The target was a DUF5666 domain-containing protein.

Target sequence: MVSLLNTHIAFSQSPTIQDEELLNEEVTQLKEKIANKVQELKETQHAIAGVVASNDEKLMVINTESRGEMEIEIDGTLTEFFEVSGSNVKEIKQEDIDNKDYVFITGPEIADSITANAVYKDISYFVFSGKIAEVNNDDYSIRIITVDKSNIVLDIESSTDVQLMDIQTLETEKIGFSKLKEGDSIHGVVKRNTLEQNQDRFSAEDLLIIPNEYFIQ

Starting minibinder: MEEIIILEVLDLIRKFYKKYGKNPPKPADSPEVQEFLKELEELKKKSKNPNVKFALQLLILGIENKGKNIATIFIFINKFLDFIEKYLK

Structure prediction before any mutation:
């Protein structure tokens, strides 16, 4: 009976609620500013890499790691074409780019369409991201499922630089083959095969390993 | 605040694009790329967010692991921008 009046007296607001609203609004404004700057950078100079699926006079189609198949508009007078091998760059013609070549493309992107300012054919290296699907101790190789669902096999050699990220400190340490495990994420640079058109097996150059446990948190 | 660190990284990328975005790239060992790497390392050390540190480490690794030419460096910058878009969600 008497206790009903006392229940309503406890409706004081906490100052921490107002402080949280101001902090949240500030963070939201900063995130919007970040989003605007990312978009501005992409519209000024977007860059994407992929494997050539087709190469026609006005249209190149590439398969990208992160965005799937993309159409790239080619301007017959403005688009420049280059071949890259390490630090060496030479001008080439569009006709020198073949299907299955690895290319890096720069140019403005508006509404998911890229008009190429430059196309760089890289004959020495490619980059990938993926997940270790299998570790083969018999021949010191690993099989990777890339983010674009391809399978590649990497040979791990004594010269391969393998860095493992510590999930707590995020610092890296060099490791050997025995620390590679199925399920871990992997990012890397590999040398392209210069002999045959076998695009599925490569010698690993530099690898970054992220333990799967990092993503389960 | 992590968003301020991200904005500083984006400003570094903008400055880098102004120098190299319209011309054939220079080798990754150029003084300008080395200064870019140094500044990225300093910003990575300031971050307390493991996802932001990871994104910066991947960018640094890609460039330092011999973005064997400047064109490859743009690939790793693009990976970083994609990460930042996901981070905002």

Every structure and outcome here was computed, so the verdicts reflect predictions rather than measured affinities.

## Candidate 1: L58F

I'd call L58F neutral for predicted binding. On the binder's third helix, leucine had only grazed target H187 and L208, while the larger phenylalanine rested against both. Elsewhere, binder P27 lost contact with target S87. The closer local fit brought no net benefit, and the starting design remained the incumbent, the best so far.

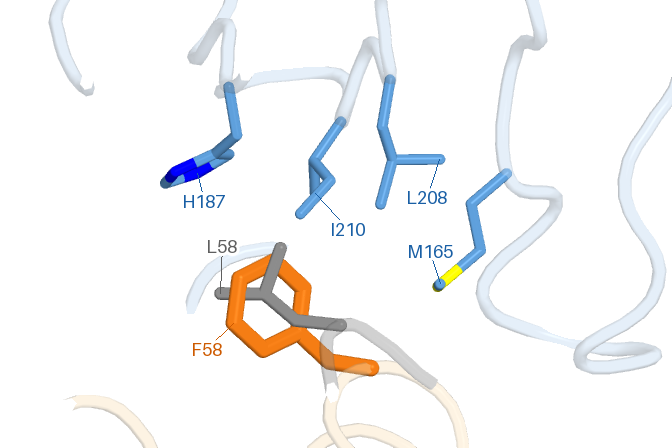
L58F beside target M165, H187, L208 and I210, with the old side chain gray, the new one orange and target residues blue. Throughout, dashed lines are the polar contacts of just the one model drawn; the text goes by what most predictions agree on, which may be fewer bonds.

## Candidate 2: T72N and K79H

Together, T72N and K79H left predicted binding essentially unchanged. On the binder's fourth helix, position 72 traded a faint touch on target V127 for contact with target F104, while histidine at 79 gave up lysine's hydrogen bond to target S129. Gains and losses may have cancelled, or neither may have mattered much. The pair was dropped.

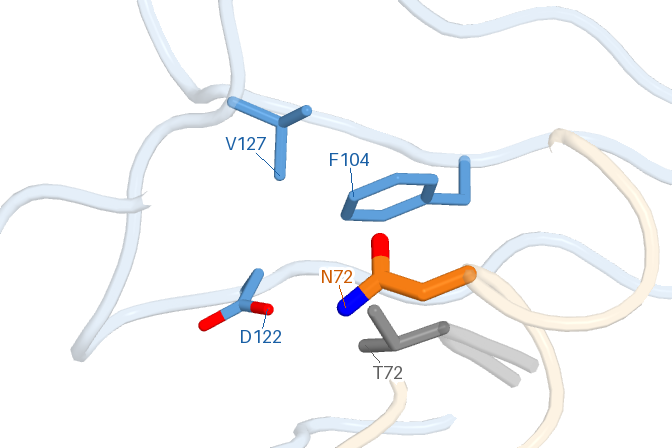
T72N with target F104, D122 and V127.

## Candidate 3: L10M and F54L

With L10M and F54L, modelled binding came out about equal to the incumbent's. Methionine on the first helix kept target K37, V38 and L41 but lost I34. Leucine on the third helix kept target M165 and Y214 but lost I210. Both replacements were still sizeable and hydrophobic, which may explain the tolerance. Neither was kept.

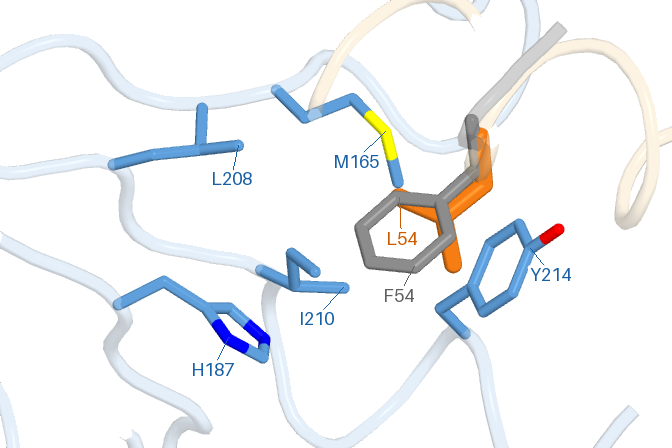
F54L among target M165, H187, L208, I210 and Y214.

## Candidate 4: K22E

The K22E mutant was expected to bind much as the incumbent did, and was set aside. This loop lysine had only brushed target Q45, and glutamate found no lasting partner. Reversing a charge so peripheral to the interface apparently mattered little.

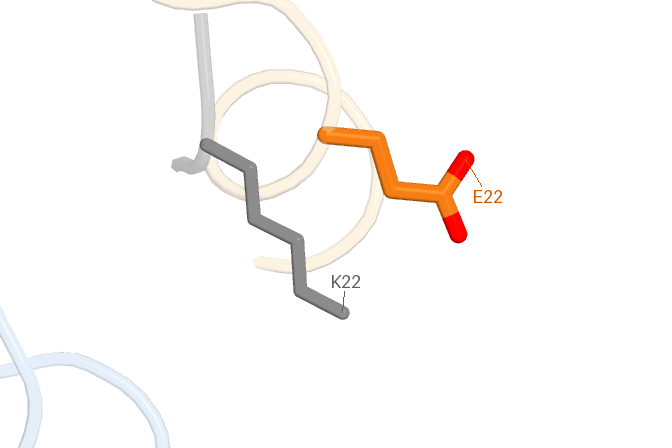
K22E, with no target residue close enough to draw.

## Candidate 5: L7V

The L7V substitution was neutral with respect to predicted affinity. Although shorter than leucine, valine on the first helix still reached target K33, I34 and K37. A smaller hydrophobic side chain seemed sufficient here, but the starting design stayed in place.

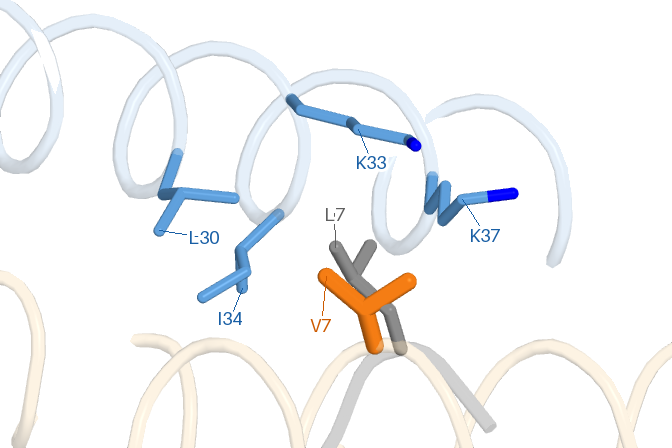
L7V facing target L30, K33, I34 and K37.

## Candidate 6: G62K and N78Q

I'd call G62K with N78Q a winner for predicted binding. Glycine on the third helix had made no steady target contact, whereas lysine supplied a long side chain that lay against target H187. On the fourth helix, asparagine had hydrogen-bonded to the backbone of target A47. Glutamine, one carbon longer, bonded to target H46 instead and nestled among target K42, H46 and A47.

Extra reach plausibly helped, though neither mutation was tested alone and other contacts shifted too. Both were carried forward in the new incumbent.

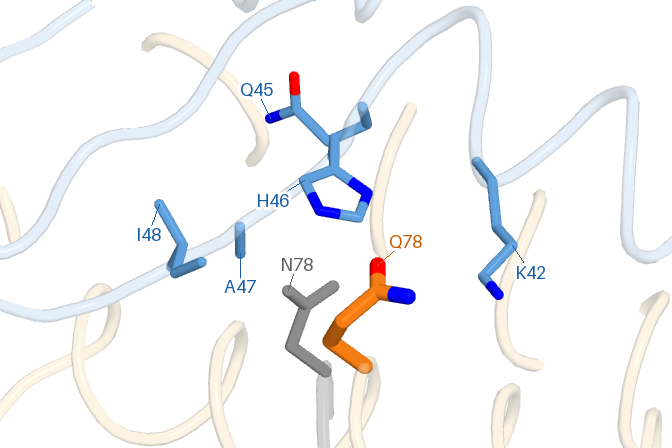
N78Q alongside target K42, Q45, H46, A47 and I48.

## Candidate 7: K68Y

K68Y weakened predicted binding and was rejected. In the incumbent, this loop lysine formed a salt bridge with target D206. Tyrosine leaned against target V189 but had no positive charge to offer the aspartate. The new hydrophobic contact was probably a poor exchange for the charge pair.

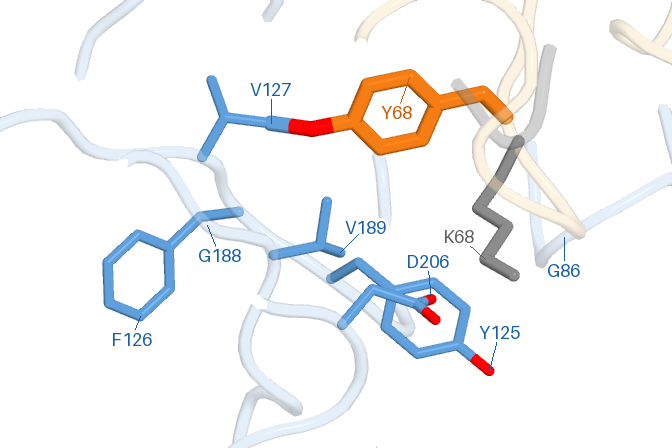
K68Y near target residues including Y125, V127, V189 and D206.

## Candidate 8: F54V and I84V

With F54V and I84V, computed binding came out weaker than for the incumbent. Valine at 54 on the third helix retained target M165, L170 and Y214 but lost I210, while position 84 on the fourth helix still met target V38.

Leucine at 54 had also lost target I210 without an evident penalty, so that loss alone was an unlikely explanation. Valine may have filled the patch less well or suited the helices poorly, being branched near the backbone. Either mutation could have been responsible, and both were discarded.

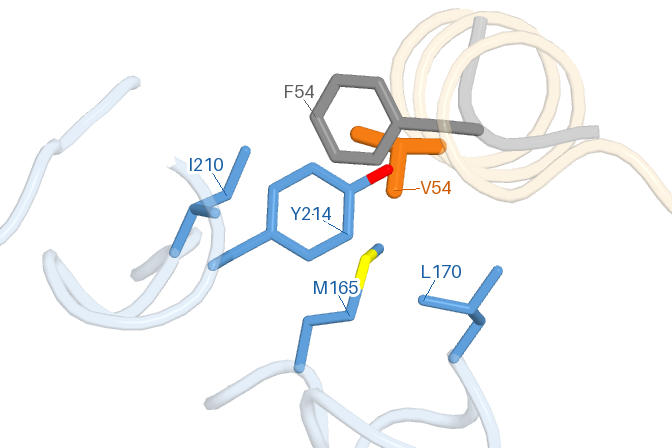
F54V with target M165, L170, I210 and Y214.

## Candidate 9: Q57F and A71V

The Q57F and A71V double mutant was predicted to bind far less avidly than the incumbent. Glutamine on the third helix had touched target L170 and hydrogen-bonded to its backbone. Phenylalanine's side chain could not make that bond and sat against target T172 instead.

On the fourth helix, valine at 71 kept target F104 and Y120 and added V84, but nearby binder I75 lost target A47 and I48. A missing hydrogen bond and crowding were both plausible causes, and neither mutation was retained.

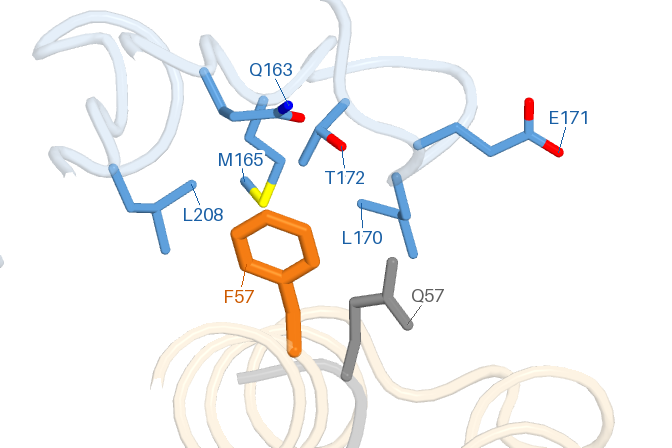
Q57F beside target Q163, M165, L170, E171, T172 and L208.

## Candidate 10: N23E

The N23E substitution had no appreciable effect on predicted affinity. Asparagine in this binder loop had no stable target partner, and glutamate merely skimmed target Y120. The added charge seemed to have little to engage, and the incumbent stood.

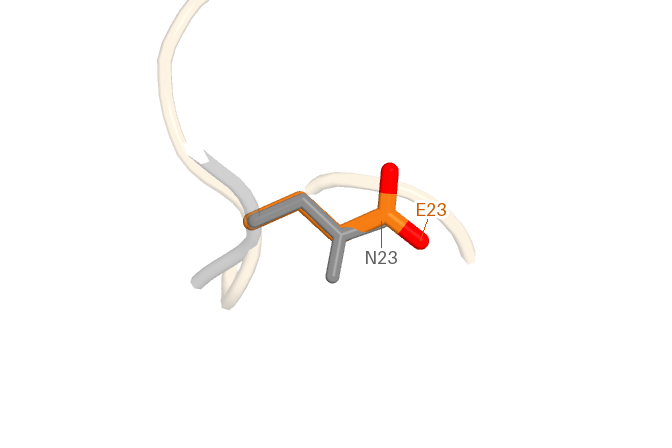
N23E, with no target residue within drawing distance.

## Candidate 11: K44A and A71L

I'd call K44A with A71L a loser for predicted binding. Alanine at 44 on the second helix removed only a glancing contact with target E171. Leucine at 71 still met target F104 and Y120, but binder Q57 and Q78 lost their hydrogen bonds to target L170 and H46, respectively.

As with A71V, added bulk at 71 may have disturbed how the binder sat, although neither enlargement was tested alone. The pair was rejected.

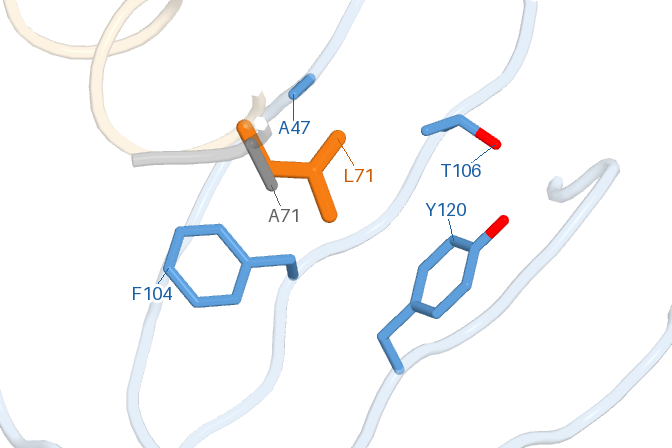
A71L among target A47, F104, T106 and Y120.

## Candidate 12: K66L

K66L strengthened predicted binding. Lysine on the third helix had contacted target V189, D206, L207 and L208, with a hydrogen bond to the D206 backbone. Leucine gave up that bond and settled against target H187, G188, V189 and D206.

A compact hydrophobic side chain may have suited these target strands better by avoiding the cost of partly burying a charge. Binder K68 also gained contact with target V189. K66L joined G62K and N78Q in the incumbent.

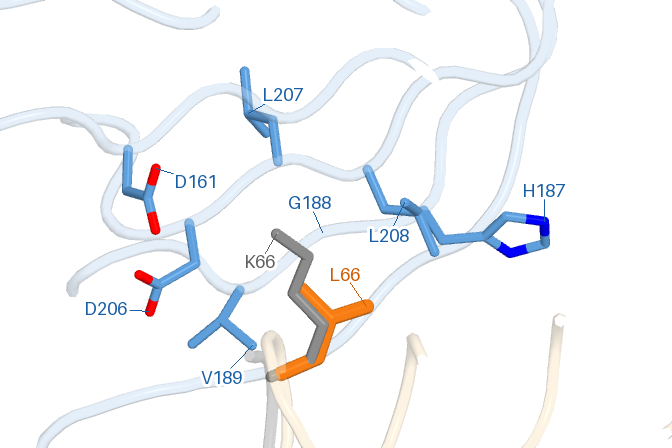
K66L near target residues including H187, G188, V189 and D206.

## Candidate 13: A71G

With A71G, modelled binding came out about level with the incumbent's. Removing alanine's methyl group lost target Y120 and left only a light touch on target F104, while binder F76 gained target V127. Shrinking this fourth-helix position was tolerated but offered no advantage, so alanine stayed.

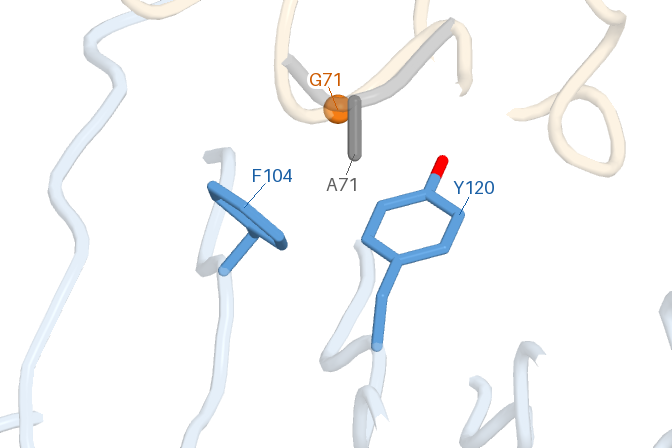
A71G opposite target F104 and Y120.

## Candidate 14: P24A

The P24A mutant was expected to bind about as well as the incumbent. The loop proline had rested on target Y120, whereas alanine made no steady contact. Binder P27 also lost target S87, while binder Q78 gained target K42. These loop contacts looked dispensable, though the mutation was not adopted.

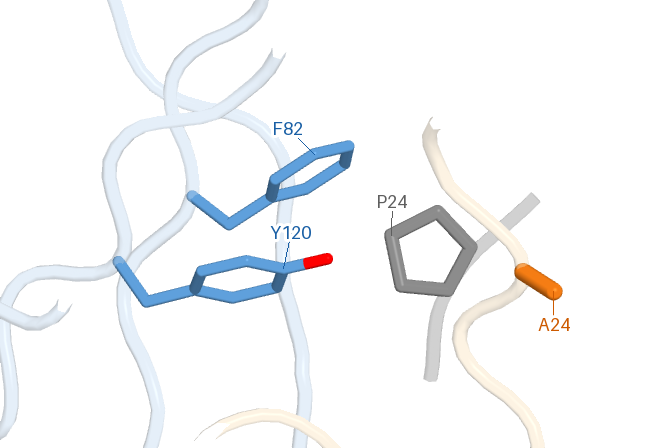
P24A near target F82 and Y120.

## Candidate 15: G21E

The G21E substitution was neutral for computed affinity. The loop glycine's backbone had hydrogen-bonded to target Q45, and glutamate lost that bond without replacing it. Such bonds can contribute little when water can take their place, which may have applied here. The incumbent kept its glycine.

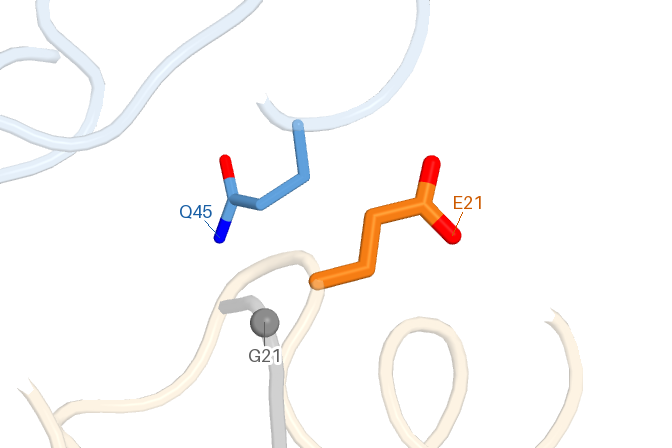
G21E beside target Q45.

## Candidate 16: S30E and A71G

I'd call S30E with A71G neutral for predicted binding. Neither serine nor glutamate at loop position 30 steadily engaged the target. Glycine at 71 again lost target Y120 and only grazed target F104, consistent with its behavior alone. Neither mutation went forward.

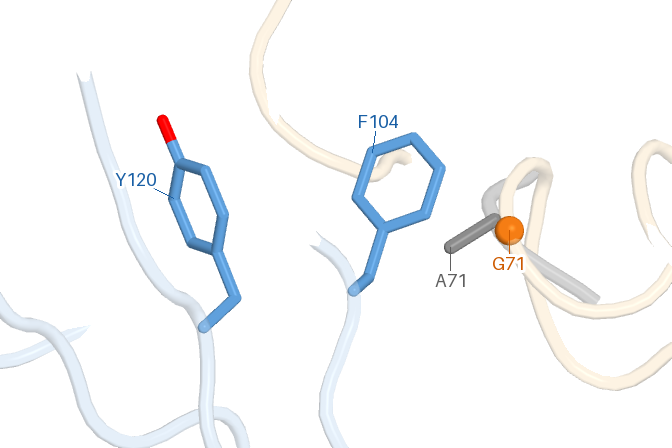
A71G in the double mutant, with target F104 and Y120.

## Candidate 17: R14V and P27H

R14V and P27H left predicted binding about where it was. Valine on the first helix preserved arginine's contact with target L41, and histidine in the loop preserved proline's contact with target S87. Neither contact seemed to demand the original chemistry, and the incumbent was retained.

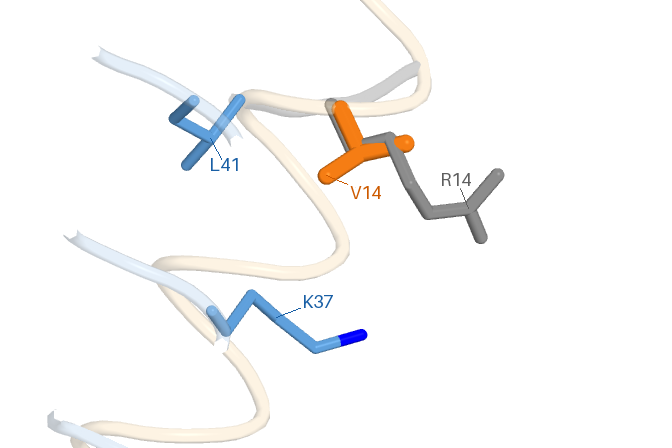
R14V next to target K37 and L41.

## What the predictions favored

The best design carried G62K, K66L and N78Q. It was predicted to bind far better than the starting design, with a confidently modelled interface.

Final sequence: MEEIIILEVLDLIRKFYKKYGKNPPKPADSPEVQEFLKELEELKKKSKNPNVKFALQLLILKIENLGKNIATIFIFIQKFLDFIEKYLK

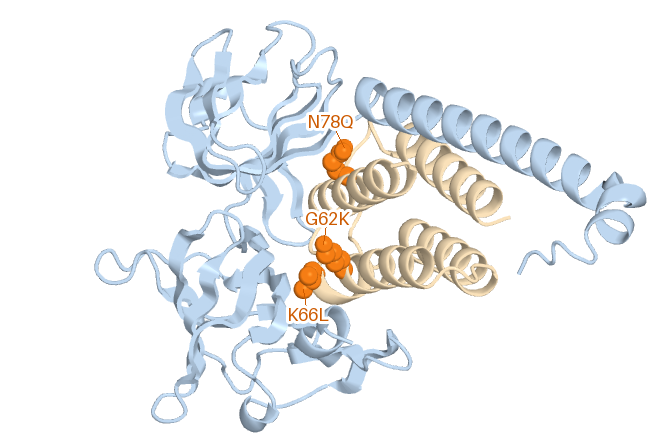
The whole final complex, with the target pale blue, the binder pale orange and the G62K, K66L and N78Q side chains as orange spheres.

The predictions favored a broad hydrophobic footing. Binder I6, L7, L10, I13, L81 and L88 lined the target helix bearing I34, V38 and L41. Binder F54 covered target M165, I210 and Y214, while binder I75 lay across target A47, I48, A49 and F104. The clearest individual gain came from leucine in place of lysine at binder position 66, against target H187, G188 and V189.

Polar side chains appeared useful where they had specific partners. Binder K62 and Q78, favored as a pair, reached target H187 and H46. The models also supported a positive charge at binder position 68 for target E205 and D206 and, less certainly, a hydrogen-bonding side chain at 57 for the backbone of target L170.

Mutations in the binder loop spanning positions 21 to 30 made little difference. The predictions argued against trading the lysine at 68 for tyrosine and, on evidence from paired mutations only, against valines at both 54 and 84, phenylalanine at 57, and side chains bulkier than alanine at 71.